Target, ribosomal RNA large subunit methyltransferase I from Bacillota (possibly a single domain of it): MLDCFTHTGSFALNALMGGAAHVTAVDVSQAAVELARGNAALNGLTERIDFVCADVFDLLPQLIEQRAAYDLIVLDPPAFTKSRKTIQGAERGYRTINYNAMKLLPRGGYLATCSCSHFMESDMFLRMLLSASREAGVSLKLVEARRQSPDHPTLMNVPETDYLKFYLFQVI

Starting design, a 65-residue minibinder: SVYPERRQLFYMLRIAVKDKKDSPKAPEYEKLFEEAKKVNYDKDLSEKEKLKIIKEIAKEYEALQ

The site on the target combines a hydrophobic patch (F5, V28, F57, P78 and F80) with acidic residues (D27, D55 and D58) and a helix bearing G89, R92 and G93. The binder lays its first helix across this surface, with further contacts from its second and third. Every structure and binding effect described here is a computational prediction, and none is a measurement. Each trial is compared with the working design, the best design up to that point.

Trial 1 evaluates Y11F and R14Y, and the resulting binder is predicted to be far looser than the starting design. Both positions lie in the first helix. Y11 sits in the hydrophobic patch and hydrogen-bonds to the backbone of target V56, while R14 forms salt bridges with target D55 and D58. The mutations remove a hydroxyl and a charge together, and no reliable pose remains to separate their effects.

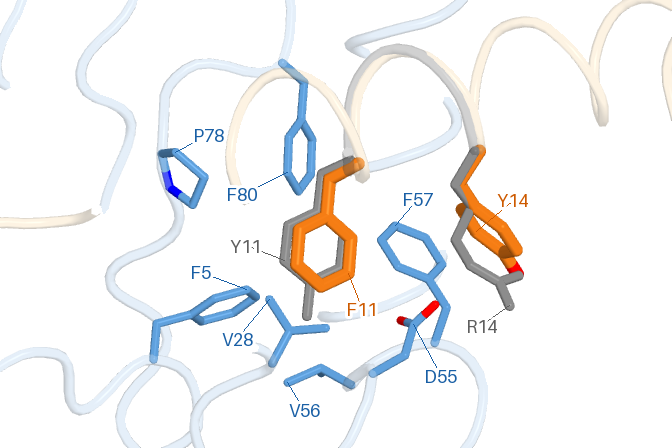
Y11F and R14Y, laid onto the earlier pose near target V56, F57 and D55, with old side chains in gray, new ones in orange and target residues in blue. Here and below, any dashes link polar atoms that lie close in one sampled model; only those that persist from model to model count as bonds in the text.

In trial 2, the variant with L9I and F33M seems a weaker binder in the model. Position 9 only grazes target K82 with either side chain, and M33, in the second helix, loses a faint contact with target D55. Binder K37 even gains a salt bridge to target D58, so the contacts do not explain the decline.

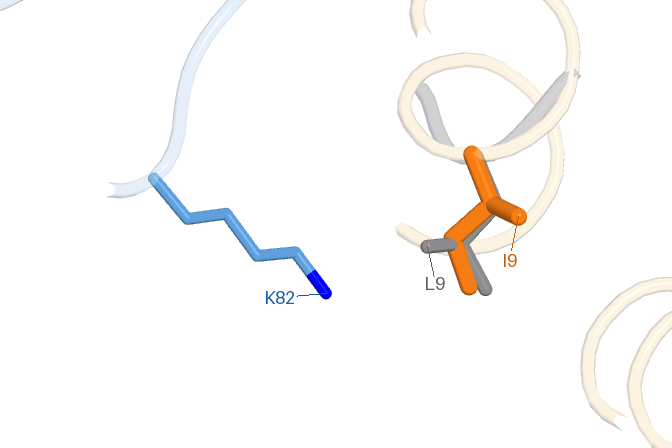
L9I beside target K82.

Trial 3 introduces R7H and Y41L, and predicted affinity is much lower. Histidine gives up the arginine's salt bridge to target D27 and lies against target S29. Leucine, in the second helix, scarcely reaches target C53, against which the tyrosine rested. Binder Y11 also loses its hydrogen bond, suggesting that the disturbance spreads.

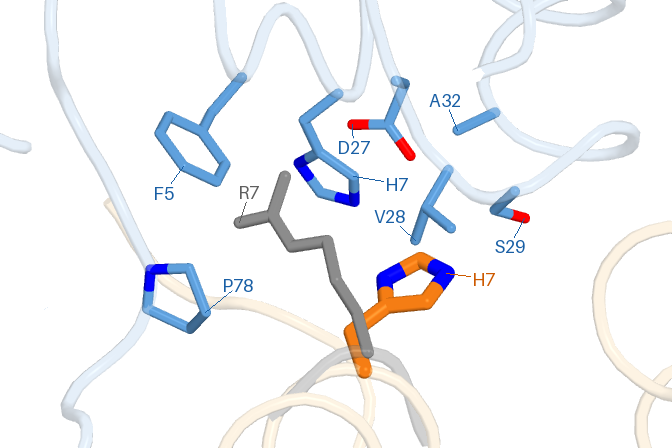
R7H among target D27, S29 and P78.

When F10Y and Y41F are modelled in trial 4, the complex is stabilized. Y10 keeps the ring's contact with target V28 and D55 and adds a hydrogen bond to D55. F41 gives up a bond to that aspartate's backbone but lies against target C53 and A54, and binder K37 pairs with target D58. A hydroxyl may be more useful at 10 than at 41, though neither mutation is tested alone. Both enter the working design.

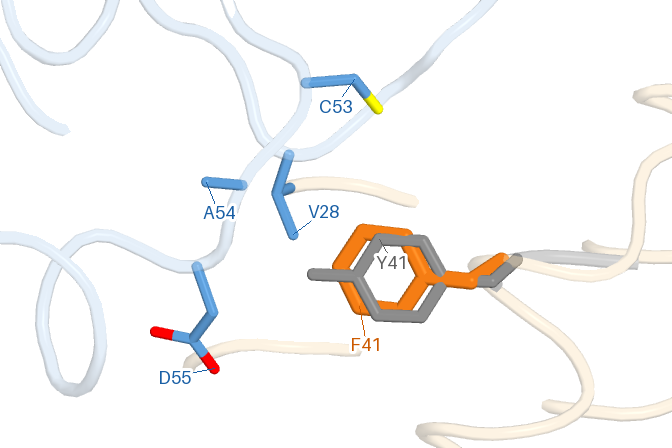
Y41F with target V28, C53, A54 and D55.

With Q8K and F41V, the trial 5 variant is expected to bind much worse. Lysine still touches target P78 but lacks the glutamine's hydrogen bond to the backbone of target A79. Valine makes no lasting contact, and binder K37 loses its salt bridge. As with leucine, an aliphatic side chain at 41 seems to fall short of a surface that a ring reaches.

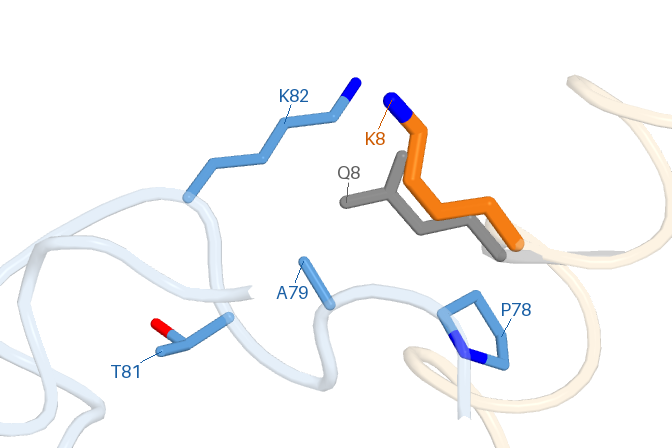
Q8K beside target P78, A79, T81 and K82.

Trial 6 combines Q8D and I15Q, giving a binder that is likely looser in the prediction. The shorter aspartate loses the bond to target A79 and hardly meets target P78. I15 fits among target F57, F80, G89 and G93; glutamine bonds to the G89 backbone but leaves F57 and G93. The new polar contact apparently cannot offset the combined losses.

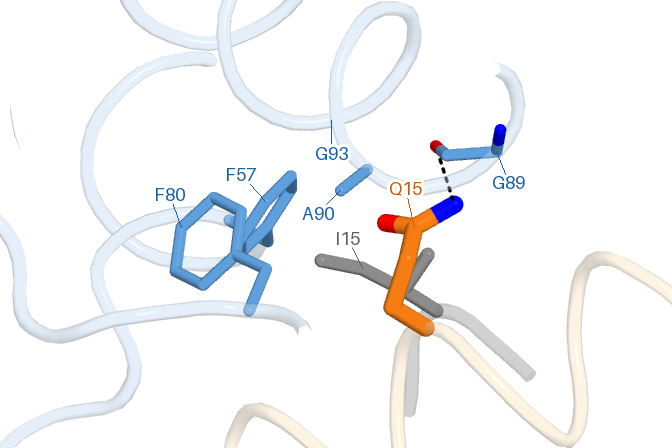
I15Q among target F57, F80, G89, A90 and G93.

Trial 7 evaluates P4E and M12I, and the binder is predicted to be about as tight as the working design. E4 rests against target H7, which proline only brushed. Isoleucine covers target F80, T81 and K82 as methionine did, suggesting that either hydrophobic side chain serves at 12. Neither mutation is retained.

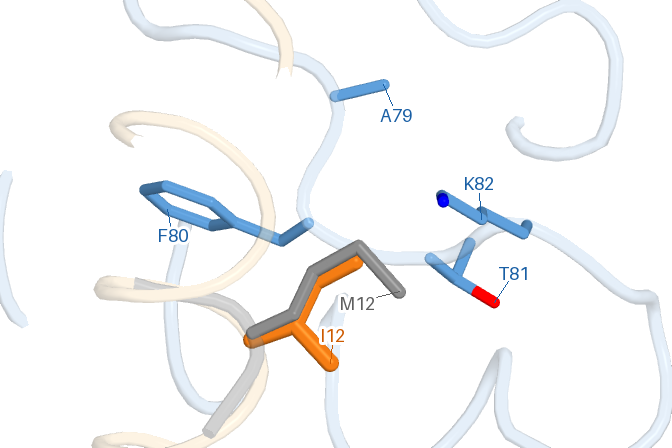
M12I against target F80, T81 and K82.

The trial 8 variant, carrying R6F, I15S and E47Q, appears a far weaker binder when modelled. F6 trades a hydrogen bond to target S29 for contact with target V28 and S29, while Q47, in the third helix, draws back from target A31. Serine leaves the space beside target F57 and F80 largely empty. That is a plausible cost, although the three effects cannot be separated.

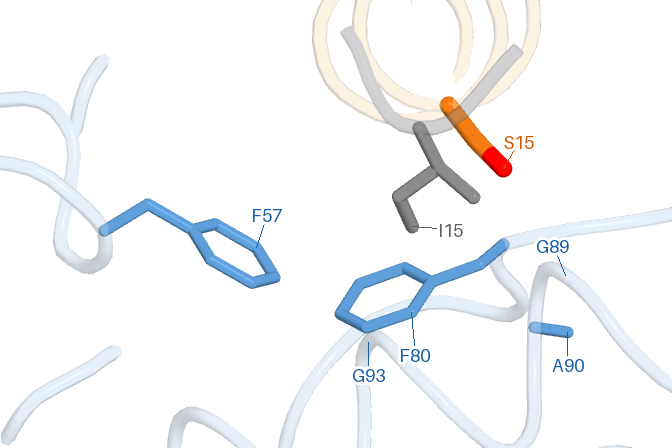
I15S near target F57, F80 and G89.

Trial 9 makes I15Y and K37R, and computed affinity falls steeply. Arginine preserves the salt bridge to target D58. Tyrosine hydrogen-bonds to the backbone of target G89, R92 and G93 but loses target F80. The added bonds would not suggest this result; perhaps the ring is too bulky, since glycines let a neighbouring side chain come very close to the helix backbone.

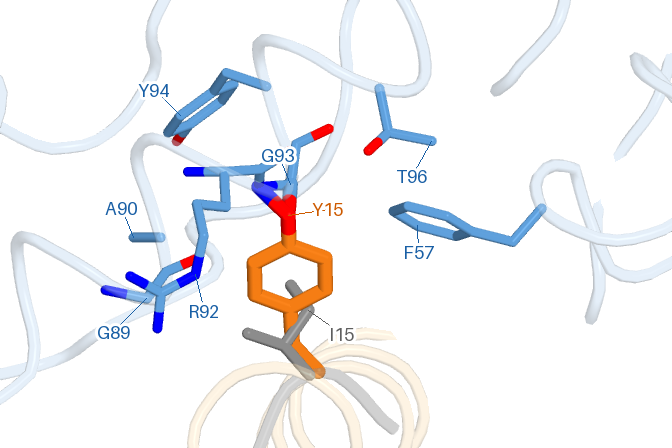
I15Y alongside target F57, G89, R92 and G93.

Modelling R7T and I15V in trial 10 leaves the stability of the complex essentially unaffected. Valine retains target F57, F80 and G89, consistent with a preference for a compact hydrophobe at 15. Threonine loses the salt bridge to target D27, while binder S1, V2 and Y3 gain hydrogen bonds to target D76, H7 and F5, respectively, which may compensate. The working design is unchanged.

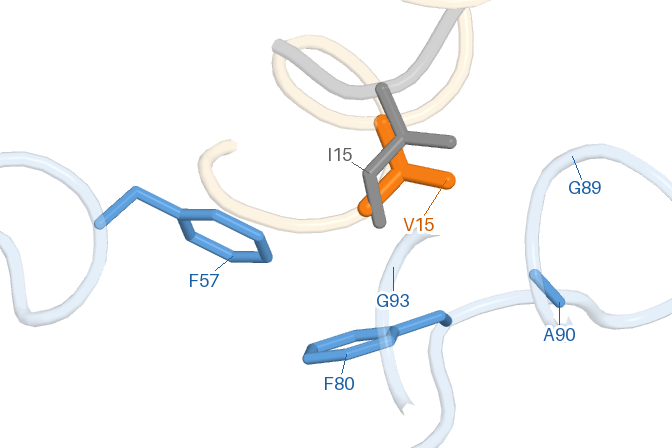
I15V among target F57, F80 and G89.

In trial 11, the variant with Y10H and F33D is expected to bind far worse. Y10 had covered target V28 and bonded to target D55, and F33 had lightly touched the same aspartate. The model cannot place the variant with confidence. A smaller ring at 10 or a negative charge near D55 could be responsible.

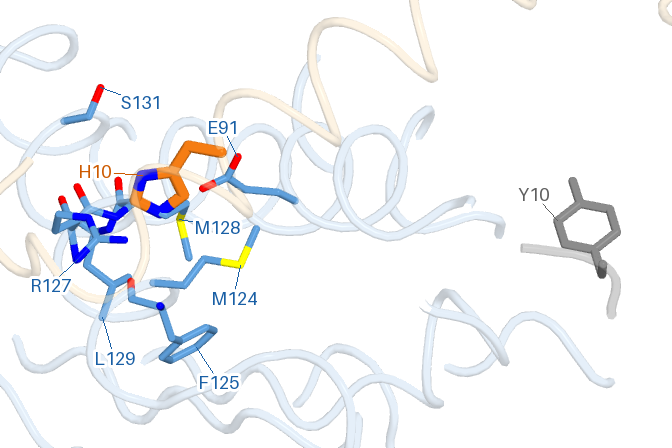
Y10H, laid onto the earlier pose, with target E91, M124, F125, R127 and M128 among the residues drawn.

Trial 12 pairs E5A with R14K, and the prediction is a looser binder. Position 5 has no persistent target contact before or after. Lysine keeps the arginine's contact with target F57 and its salt bridges to target D55 and D58. Apart from binder R7 slipping off target H7, the contacts offer little explanation.

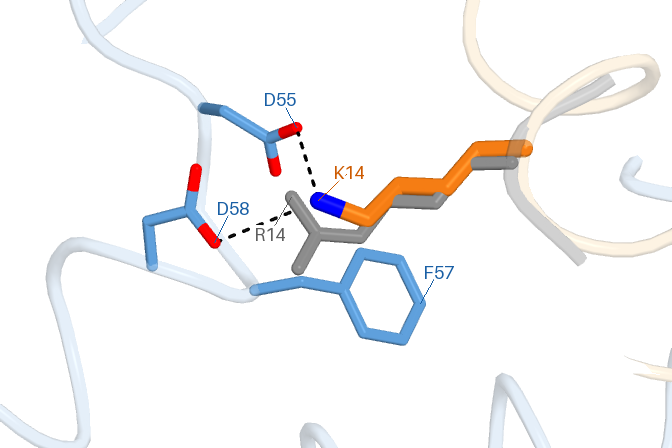
R14K with target D55, F57 and D58.

Trial 13 evaluates M12I, R14H and D42N, and the binder is predicted to be roughly as tight as the working design. I12 again matches the methionine's contacts, and loop position 42 stays clear of the target. H14 forgoes the salt bridges but hydrogen-bonds to target D55 and rests on target F57, which binder K18 now also reaches. Salt bridges from 14 thus seem dispensable. None of these mutations is kept here.

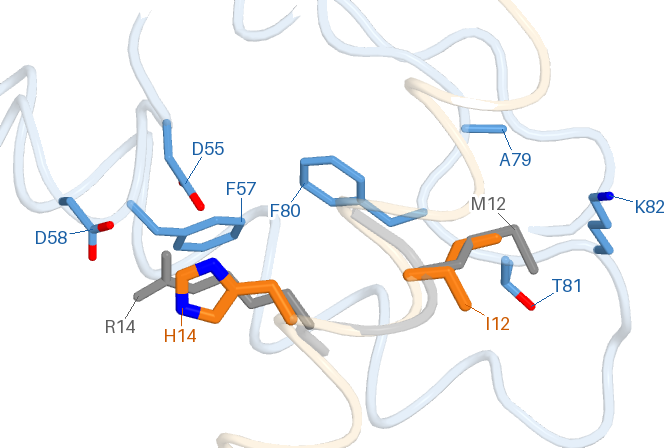
M12I and R14H near target D55, F57, F80, T81 and K82.

The trial 14 variant, with Y11L, M12S and R14K, seems a much weaker binder by computation. No dependable pose emerges. Leucine removes the ring and hydroxyl that engaged the hydrophobic patch and target V56, and serine offers little to cover target F80. These losses plausibly add up, and lysine at 14 may contribute too.

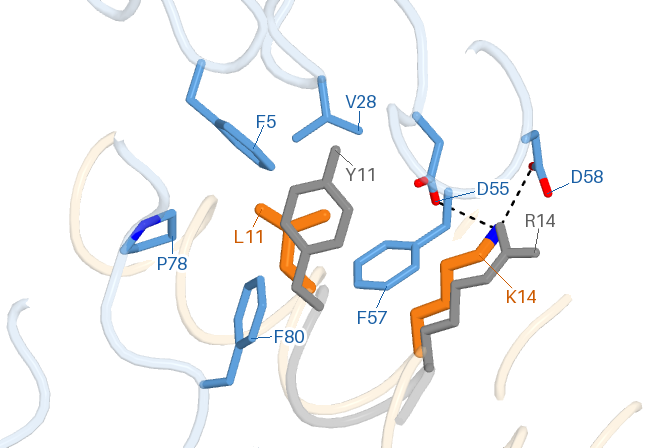
Y11L and R14K near target V28, D55, F57 and F80.

Trial 15 introduces R7E and K37P, and predicted affinity is far lower. The original residues pair with target D27 and D58, respectively. Glutamate would face a like charge, and proline both removes a charge and is likely to distort the second helix. With no trustworthy pose, these explanations remain inferences.

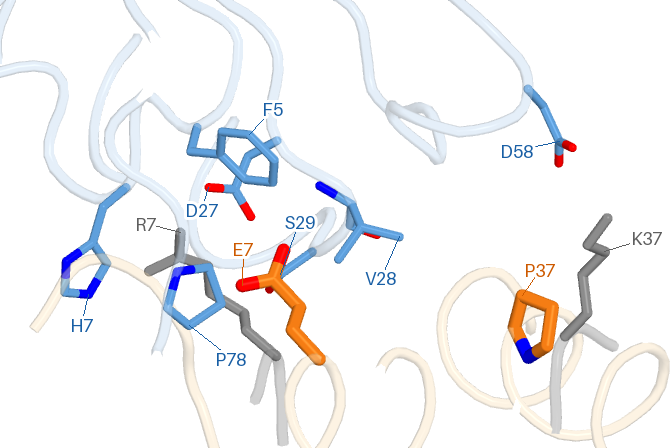
R7E and K37P, laid onto the earlier pose, near target D27 and D58.

When P4E, R6A and R14H are modelled in trial 16, the complex is stabilized. E4 hydrogen-bonds to target H7, as binder Y3 now does, and binder R7 bonds to the backbone of target F5. A6 loses the arginine's bond to target S29, while H14 and binder K18 repeat their arrangement from trial 13. P4E and R14H each appeared earlier in variants that made no difference, so the gain may depend on R6A or on the combination. All three join the working design.

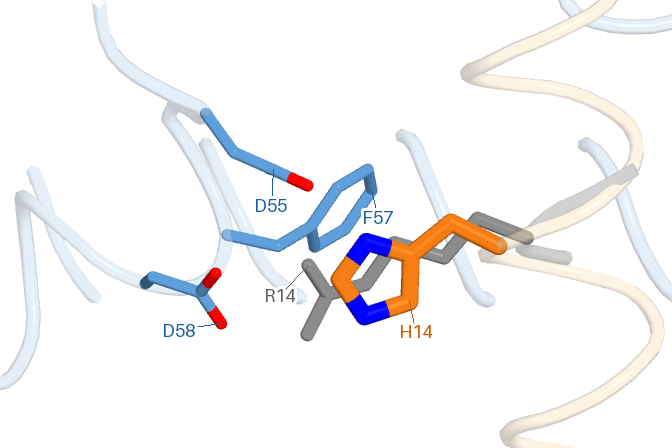
R14H beside target D55, F57 and D58.

With Q8F, H14E and I15W, the trial 17 variant is expected to bind much worse. It has no well-defined pose, but each mutation suggests a difficulty. Phenylalanine cannot make the glutamine's bond to target A79, glutamate brings negative charge toward target D55 and D58, and tryptophan may crowd target G89 and G93.

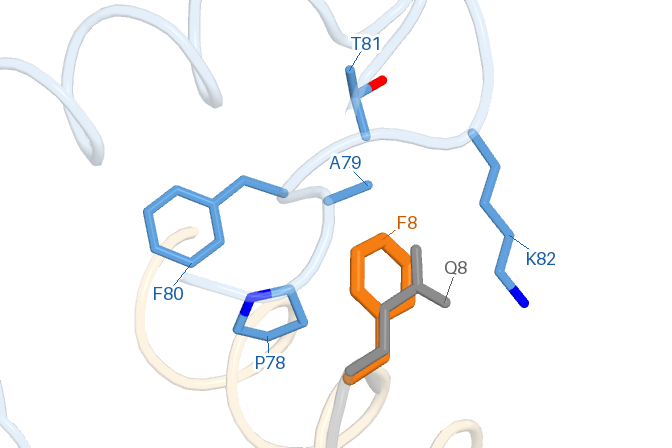
Q8F, laid onto the earlier pose, beside target P78, A79 and F80.

Trial 18 combines Y11H and K50L, and the binder is predicted to be far looser. Histidine retains target F5, P78 and F80 but loses V28, F57 and the bond to V56, as might be expected of a shorter, more polar ring. L50, in the third helix, gives up a marginal contact with target Q30, and binder Y3 comes away from target H7 and A32.

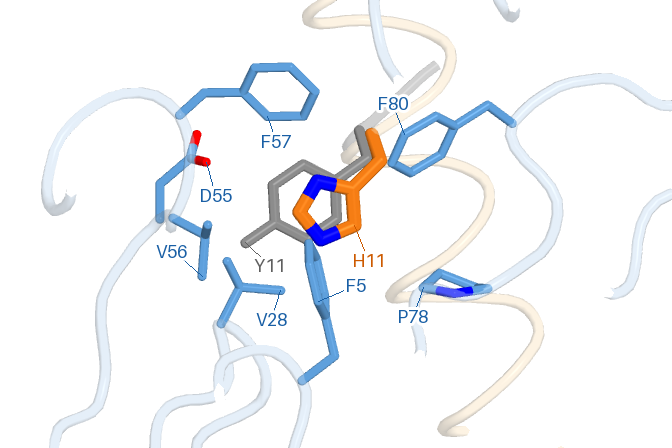
Y11H among target F5, V28, V56, F57, P78 and F80.

Trial 19 evaluates Y11H with D19Q, and the modelled binder is looser than the working design. Histidine keeps target V28 this time but again misses target F57 and V56. Q19 replaces the aspartate's salt bridge to target R92 with a hydrogen bond. The repeated losses at 11 suggest that the tyrosine's reach matters, though the partner mutations may share the cost.

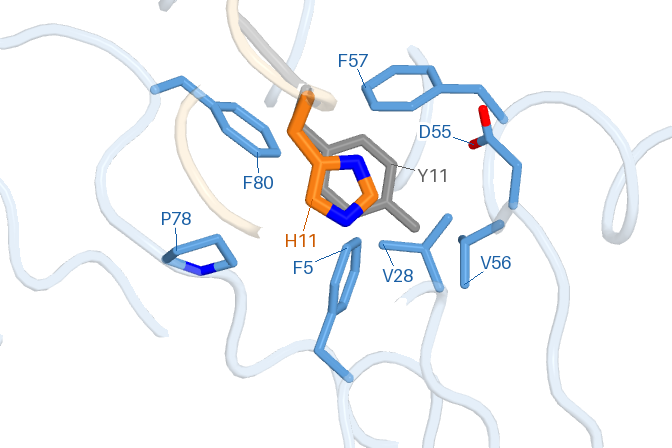
Y11H near target V28, V56, F57 and F80.

The best design overall is that of trial 16. It carries P4E, R6A, F10Y, R14H and Y41F, has a confidently modelled interface, and is predicted to bind far better than the starting design.

Final design: SVYEEARQLYYMLHIAVKDKKDSPKAPEYEKLFEEAKKVNFDKDLSEKEKLKIIKEIAKEYEALQ

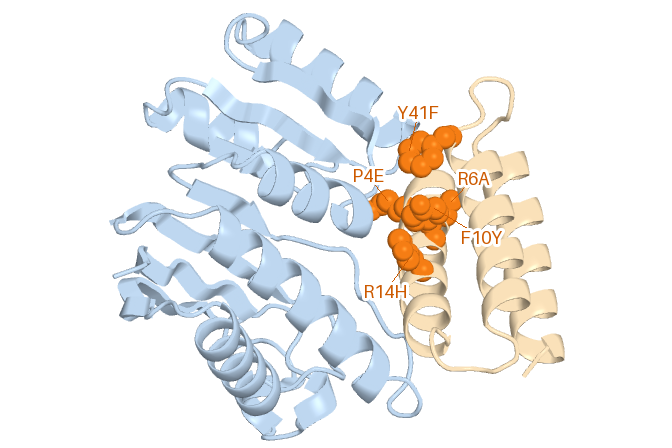
The whole final complex, with the target in pale blue, the binder in pale orange and the side chains that differ from the start as orange spheres.

For this target, the predictions favor a binder whose first helix fills the hydrophobic patch and makes polar contacts around it. At the centre they favor Y11, whose ring covers the patch while its hydroxyl reaches the backbone of target V56; every variant that replaces it fares worse. Position 15 suits a compact hydrophobe, isoleucine or valine, and position 12 accepts methionine or isoleucine against target F80. Tyrosine at 10 and phenylalanine at 41 together provide aromatic contact around target V28, C53 and D55.

Around this core, the predictions favor glutamine at 8 for the backbone of target A79, and histidine at 14, or else arginine, for target D55 and F57. The best design also pairs R7 with target D27, K37 with target D58 and D19 with target R92, although a variant with threonine at 7 holds level. Near the binder's N-terminus, Y3 and E4 bond to target H7, with a small alanine at 6.

The predictions disfavor acidic side chains facing the target's aspartates, polar or bulky aromatic residues at 15, aliphatic residues at 41, and proline within the second helix. Because every trial changes more than one residue, these preferences are patterns across variants, and the effect of any single mutation remains uncertain.